The starting design is a 77-residue minibinder that lays two strands alongside strands of its target, a TIM barrel protein from Cytophagaceae bacterium SJW1-29, and rests a helix against a target helix.

Target sequence: MGGGSRQNGCARATGIRRQGVPEGNTEAEVMDWAVEGLRQCTELGRAKGVMIVLQNHNELLKTVDQVLYIRNKIASDWLGINLDIGSLRAGDPYEEIAKLAPYAYTWQIKEIIYRNGKEEKPDLPRLMEIIQKSGYRGYIPIETLAGDPRVQVPRFLAEVRSAVEGL

Starting binder: MVIFYLDGKWYKEVDGELVEIEPPEQLRSEAVLEVLEFIKKNGLDLLIVVPPPTEDFPKRLPMSPNMTSDIAFLPED

Folding the sequences together gives this model.
């Protein structure tokens, strides 16, 4: 199925450094590649009964408008959105999360969120309320990015569980 | 039950300890494996699969073919 360019149009969440948009290509070209690959994958998912979910990301698909552009371009019930709270970095994070929350098929919860590009601790009670009001009834993925995960994941899990219990 | 994906392996918590388990059953179906292979072959790394729930894992459980983060999955009702 290889109809795309040599860069395929999607950036990996890991291993991508300063190369989200390859040298010699525009962001628009990379977005076009992403749409074509995603359309094909979504159709395969439909045929196989597997939901395909697109993750926003801080190197590519980093704004709500970019994510919704792709969603609306494909317009399939078999394409969902994974809302990654740590990848909406340019503005007020809770405004951006609230815009995307009605479309979130899954979530990715991190211990760091960004306000106008600056790192801060997420307001977990506020976040859990947004998730609850959205009607989400899936597993809540909890991820840490620094330190020893065998220590940090259980600590963050305890904080999230406390916020959930406070609803 | 909380499920963990740590250093490429799956675990559940039993009496305060992590016990290694097989990957959740829905992630091993032929349909999911075919979609994951398509994703890998075509470099579509920002895509996540969410297979149909199963008896043992009755909620949405997102999974990418190349998970690189350590994740705990909290099952909230």
């Amino acid at each position: 199925m290889g109809g795309g360019s040599r860069q395929n149009g999607c950036a990996r969440a890991t291993g991508i450094r300063r190369q989200g948009v390859p040298e010699g290509n525009t962001e628009a070209e990379v977005m076009d590649w992403a749409v074509e690959g995603l359309r094909q994958c979504t159709e395969l998912g439909r045929a196989k009964g597997v939901m395909i979910v697109l993750q926003n990301h801080n190197e590519l698909l980093k704004t709500v408008d970019q994510v919704l552009y792709i969603r609306n371009k494909i317009a399939s019930d078999w394409l969902g959105i994974n809302l990654d709270i740590g990848s909406l970095r340019a503005g007020d994070p809770y405004e951006e999360i609230a815009k995307l929350a009605p479309y979130a098929y899954t979530w990715q919860i991190k211990e760091i969120i960004y306000r106008n590009g600056k790192e801060e601790k997420p307001d977990l009670p506020r976040l859990m309320e947004i998730i609850q009001k959205s009607g989400y009834r899936g597993y809540i993925p909890i991820e840490t990015l620094a330190g020893d995960p065998r220590v940090q994941v259980p600590r963050f899990l305890a904080e999230v569980r406390s916020a959930v219990e406070g609803l | 039950m909380v499920i963990f994906y740590l250093d490429g392996k799956w675990y559940k918590e039993v009496d305060g300890e992590l016990v290694e388990i097989e990957p959740p059953e829905q992630l091993r179906s032929e349909a999911v494996l075919e979609v994951l292979e398509f994703i890998k072959k075509n470099g579509l790394d920002l895509l996540i699969v969410v297979p149909p729930p199963t008896e043992d894992f009755p909620k949405r459980l997102p999974m990418s073919p190349n998970m690189t983060s350590d994740i705990a999955f909290l099952p909230e009702d």

Binder residues 46–50 pair with the target's Met51–Gln55 stretch, and binder residues 72–74 with its Ile140–Ile142. Below, mutated residues are always the binder's and their contact partners the target's. Nothing here was measured: structures and binding effects alike are computed predictions.

## Round 1: L6F and L47F

Leu6 grazes Arg150, while the strand residue Leu47 nestles among Leu38, Cys41, Ile52 and Leu54. In the predictions, L6F with L47F appears to compromise binding severely. The pose shifts, Phe6 finds no steady partner, and Phe47 moves to Val53, Gln55 and Asn82. The ring may be too large for Leu47's pocket, though neither mutation is tested alone. The starting design remains the running best.

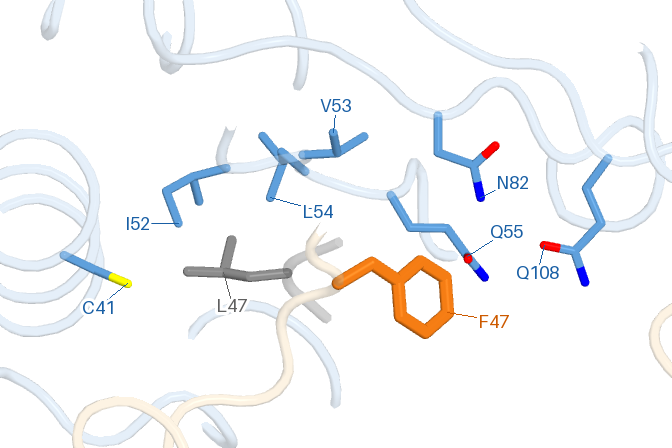
L47F near target Cys41, Val53 and Gln55, with the old side chain gray, the new one orange and target residues blue. These views use one predicted model apiece and draw its polar contacts as dashes; a bond that most other predictions lack is treated as absent in the text.

## Round 2: G43I and L46F

In the loop after the binder's helix, Gly43 has no lasting contact, while Leu46 lies against His57 and hydrogen-bonds to Gln55, backbone to backbone. With G43I and L46F, predicted binding stays put. Phe46 keeps both interactions and Ile43 only brushes Ile16 and Arg17, so the added bulk probably buries little. Neither is kept.

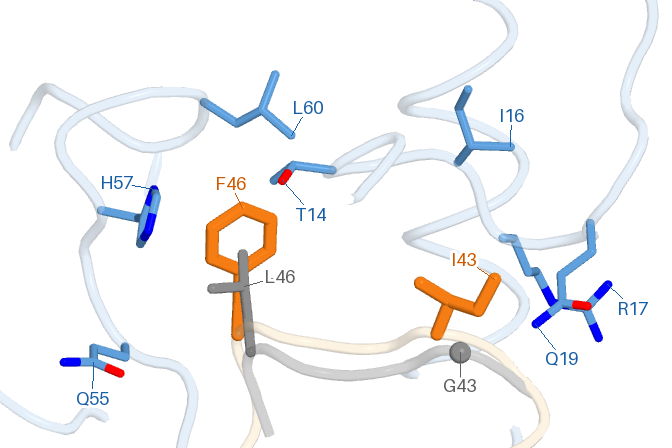
L46F and G43I beside target Ile16, Arg17, Gln55 and His57.

## Round 3: F4L

Phe4, on the first strand, leans on Val153 and Leu157. Introduced here, F4L has essentially no effect on modelled binding. Leu4 hardly reaches Val153, and target Arg150 trades a hydrogen bond with binder Tyr11 for a salt bridge with binder Asp7. The ring seems dispensable, but Phe4 stays.

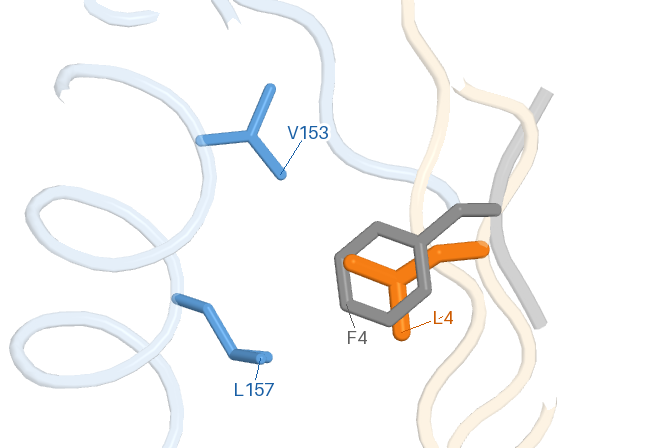
F4L with target Val153 and Leu157.

## Round 4: L44K

The binder's loop residue Leu44 sits against Gly37 in the target helix. If the binder takes L44K, it is expected to bind far less strongly. No reliable pose emerges, so I can only infer that the surface over this glycine prefers a nonpolar cover to a charge. Leucine stays.

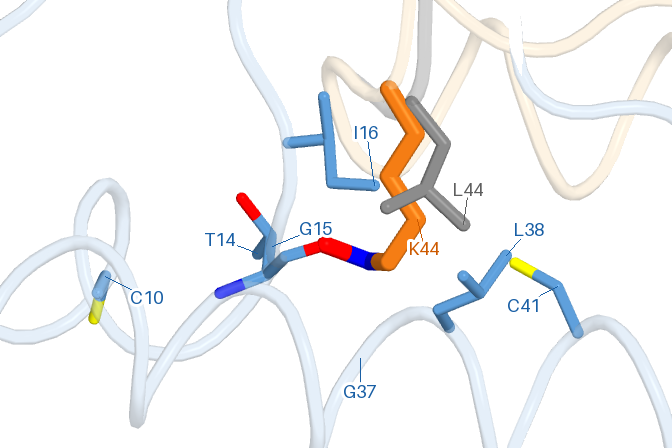
L44K near target Gly37, Leu38 and Cys41.

## Round 5: L46K

L46K puts a charge where leucine meets His57 and the Gln55 backbone. In computed binding, the variant about matches the running best. Lys46 gives up the backbone bond but hydrogen-bonds to His57 and lies along it and Arg17, plausibly an even trade. It is not adopted.

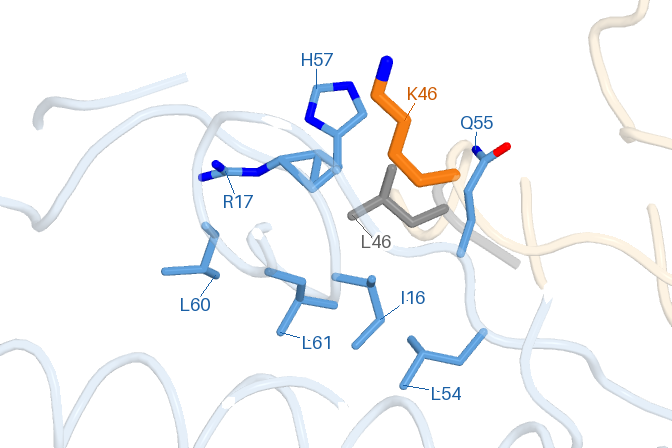
L46K among target Arg17, Gln55 and His57.

## Round 6: L46H

L46H swaps the same leucine, beside Gln55 and His57, for a polar ring. What it does, basically, is reduce predicted binding. His46 only skims Arg17, Gln55 and His57, and the pose shifts, taking binder Leu47 off Cys41. Since phenylalanine and lysine are tolerated, neither a ring nor polarity alone explains this. Leu46 is retained.

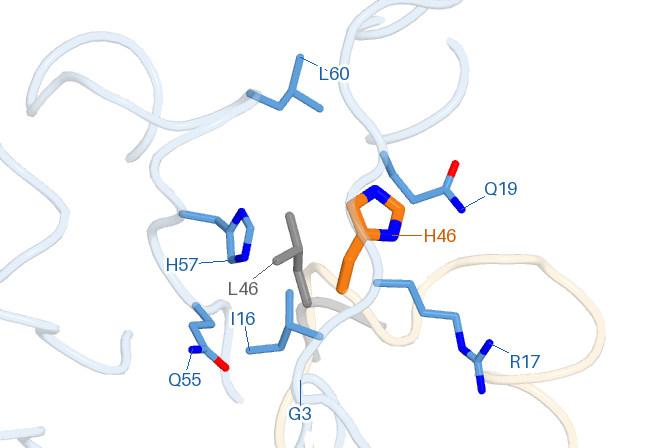
L46H with target Arg17, Gln55 and His57.

## Round 7: L44R

L44R replaces the leucine covering Gly37 with arginine. By the calculation, it appears to compromise binding badly and is dropped. As with lysine, the binder cannot be placed with confidence, which strengthens the suspicion that a long cationic side chain is unwelcome here.

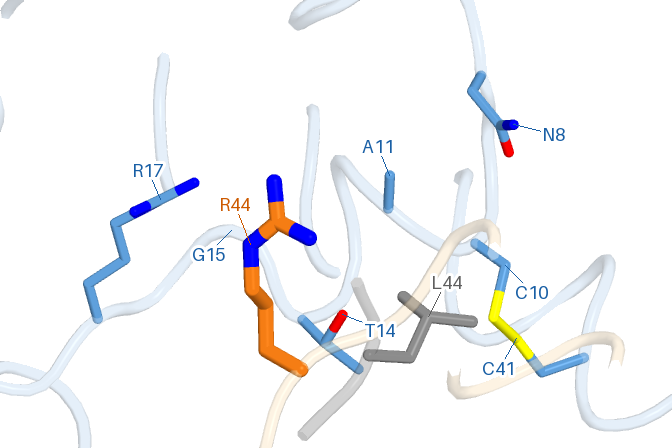
L44R near target Thr14, Arg17 and Cys41.

## Round 8: V35A

Val35, on the binder's helix, touches the target's Leu44 and Val50. With V35A, modelled binding stays about where it was. Ala35 scarcely reaches them, but binder Ala31 now meets Lys48, perhaps compensating. The running best is unchanged.

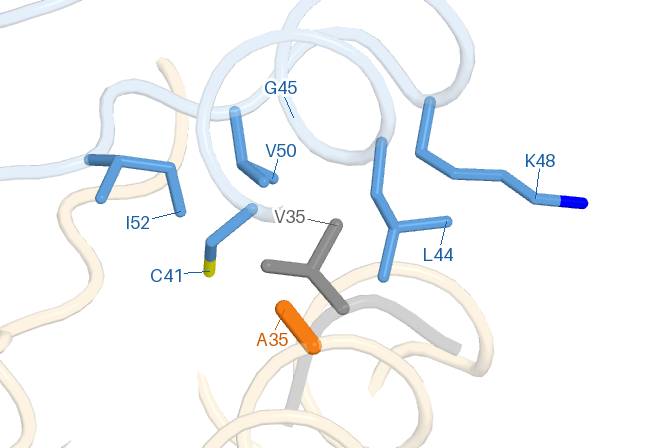
V35A facing target Leu44, Lys48 and Val50.

## Round 9: I39V

One helical turn along, Ile39 rests on Cys41. When introduced, I39V impairs predicted binding. Valine, one carbon shorter, only just reaches the cysteine, suggesting that this nonpolar contact needs isoleucine's length. Ile39 stays.

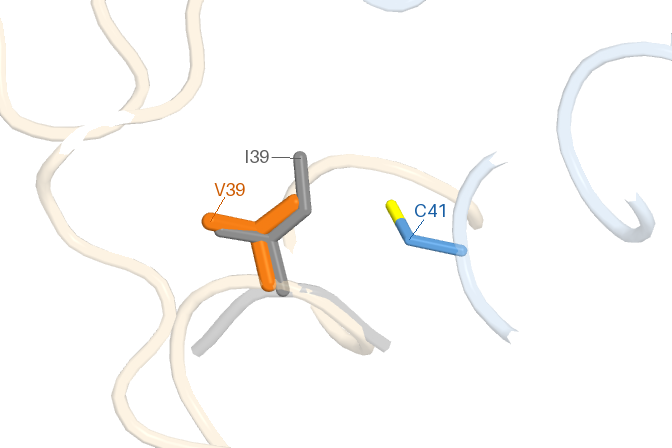
I39V opposite target Cys41.

## Round 10: D45R

The loop residue Asp45 has no stable partner. Given D45R, the binder is expected to bind much less strongly. There is no trustworthy pose to interpret, though reversing the charge near target Arg12 and Arg17 could be repulsive. The mutation is discarded.

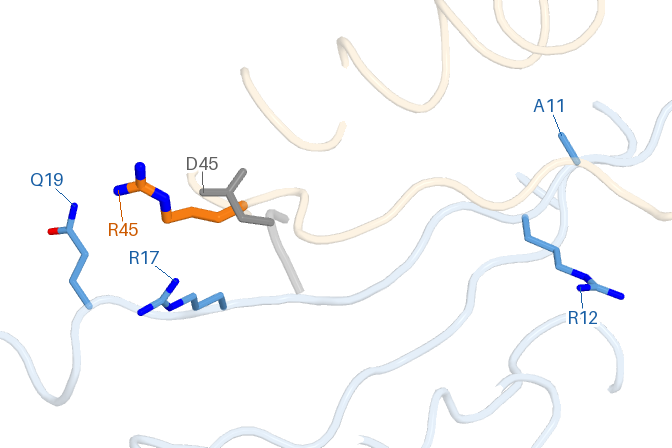
D45R near target Arg12, Arg17 and Gln19.

## Round 11: K59L

Lys59, in the long loop between the two pairing strands, lies on Gly138 and Tyr139. With K59L, the design outperforms the running best in predicted binding and takes its place. Leu59 keeps both contacts and adds Arg137, while binder Glu76 gains a backbone hydrogen bond to Gly138 and binder Tyr11 loses its bond to Arg150. Leucine can probably lie along Arg137 without the repulsion a lysine would feel.

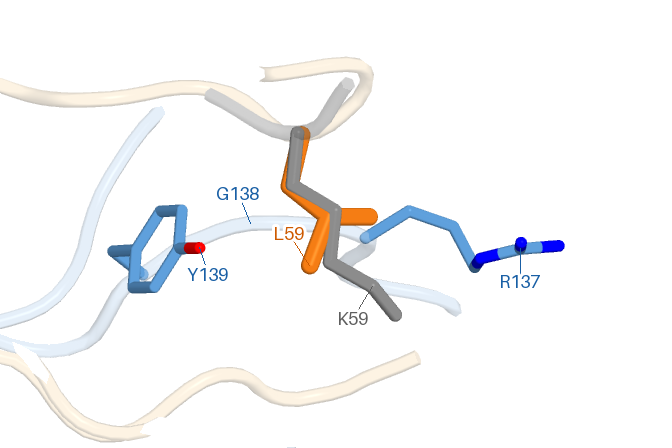
K59L against target Arg137, Gly138 and Tyr139.

## Round 12: L6R and G43Y

In this new running best, Leu6 grazes Pro149 and Gly43 makes a backbone hydrogen bond with Ile16. What L6R and G43Y do together is boost modelled binding, and both carry forward. Arg6 lies against Arg150 despite their like charges, and Tyr43 lightly touches Ala13, Ile16 and Arg17. These contacts don't clearly explain the gain or say which mutation supplies it.

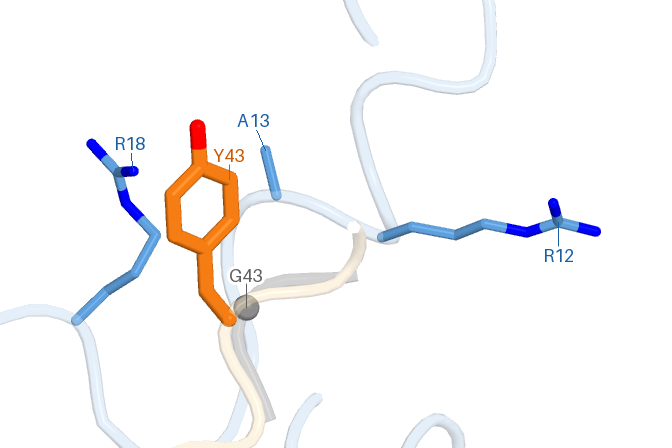
G43Y near target Arg12, Ala13 and Arg18.

## Round 13: E76I

Glu76, ending the last strand, contacts Tyr136 and Ile140 and bonds to the Gly138 backbone. In the predictions, E76I appears to boost binding, and it joins the running best. Ile76 holds on to Gly138 and Ile140, while binder Asp70 and Asp77 gain salt bridges to Arg150 and Arg137, respectively. A nonpolar, β-branched residue likely suits both the strand and its greasy neighbour.

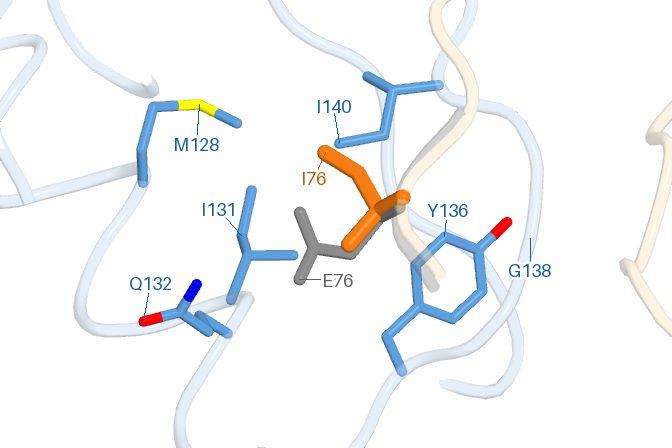
E76I beside target Tyr136, Gly138 and Ile140.

## Round 14: V2Y

Val2, near the binder's N-terminus, touches Leu157 on a target helix. With V2Y, computed binding drops sharply. Tyr2 settles on nothing, binder Phe4 leaves Leu157, and binder Arg6 and Asp7 both lose Arg150. Presumably the ring cannot fit and dislodges the whole segment. Val2 stays.

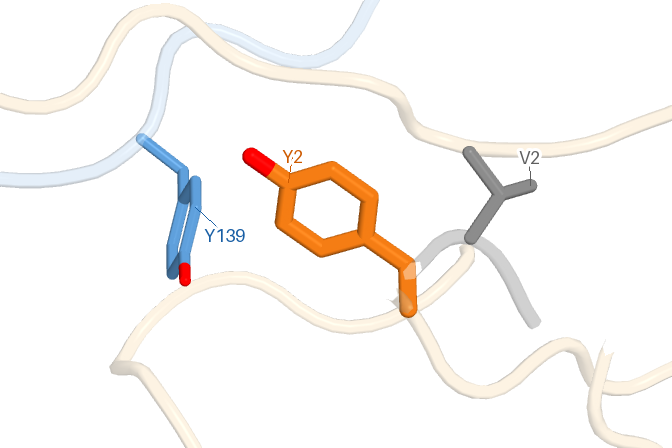
V2Y with target Tyr139, the old binder laid onto the new pose.

## Round 15: Y43G and I48S

Tyr43 now rests on Arg17, while Ile48 pairs with the Val53 backbone and contacts Val53, Gln55 and Asn82. Introduced together, Y43G and I48S have no appreciable effect on predicted binding. Gly43 brushes Gly15 and Ile16, and Ser48 keeps only the backbone bond. Unless the two effects cancel, neither side chain matters much, hinting that Arg6 contributed to the earlier gain. Neither mutation is kept.

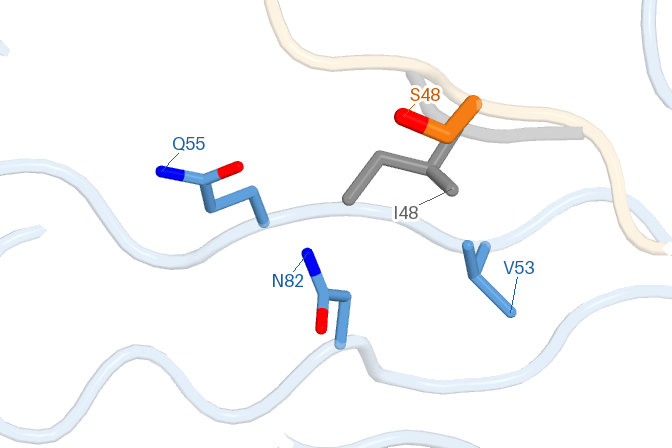
I48S alongside target Val53, Gln55 and Asn82.

## Round 16: F38Y and I76M

Phe38, on the binder's helix, covers target Gln40, Cys41 and Leu44, and Ile76 meets Gly138 and Ile140. With F38Y and I76M, the binder is expected to bind about as strongly. Tyr38 hydrogen-bonds to Gln40, and Met76 reaches further, to Met128, Gln132 and Val164. The costs of desolvating a hydroxyl and ordering a flexible chain may offset those additions. Both are set aside.

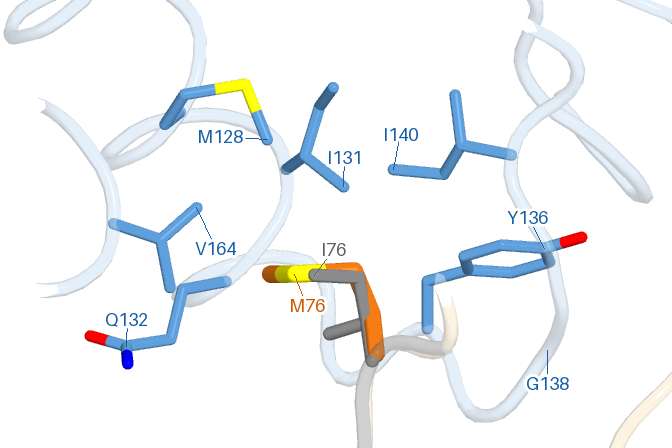
I76M among target Met128, Gln132, Ile140 and Val164.

## The final design and what the target wants

The best design overall carries L6R, G43Y, K59L and E76I. It is predicted to bind far better than the start, with a confidently modelled interface.

Final binder: MVIFYRDGKWYKEVDGELVEIEPPEQLRSEAVLEVLEFIKKNYLDLLIVVPPPTEDFPLRLPMSPNMTSDIAFLPID

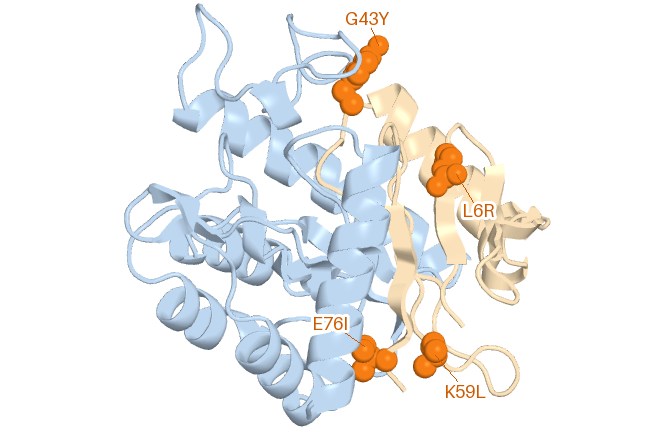
The final complex, with the target pale blue, the binder pale orange and side chains that differ from the start as orange spheres.

The predictions favor a binder that pairs its backbone with both target strands, through positions 46–50 and 72–76, and surrounds those bonds with well-fitted nonpolar side chains. On one side, that means binder Ile39, Leu44 and probably Leu47 around target Gly37 and Cys41. On the other, it means leucine at 59 and isoleucine or perhaps methionine at 76, along target Arg137–Ile140, with a compact Val2 against target Leu157. Binder aspartates 7, 70 and 77 meet target arginines, and binder Arg6 and Tyr43 are favored as a pair.

Binder positions 4, 35 and apparently 48 tolerate smaller side chains. The predictions argue against lysine or arginine at 44, arginine at 45, histidine at 46, shortening Ile39, and large rings at 2 and possibly 47.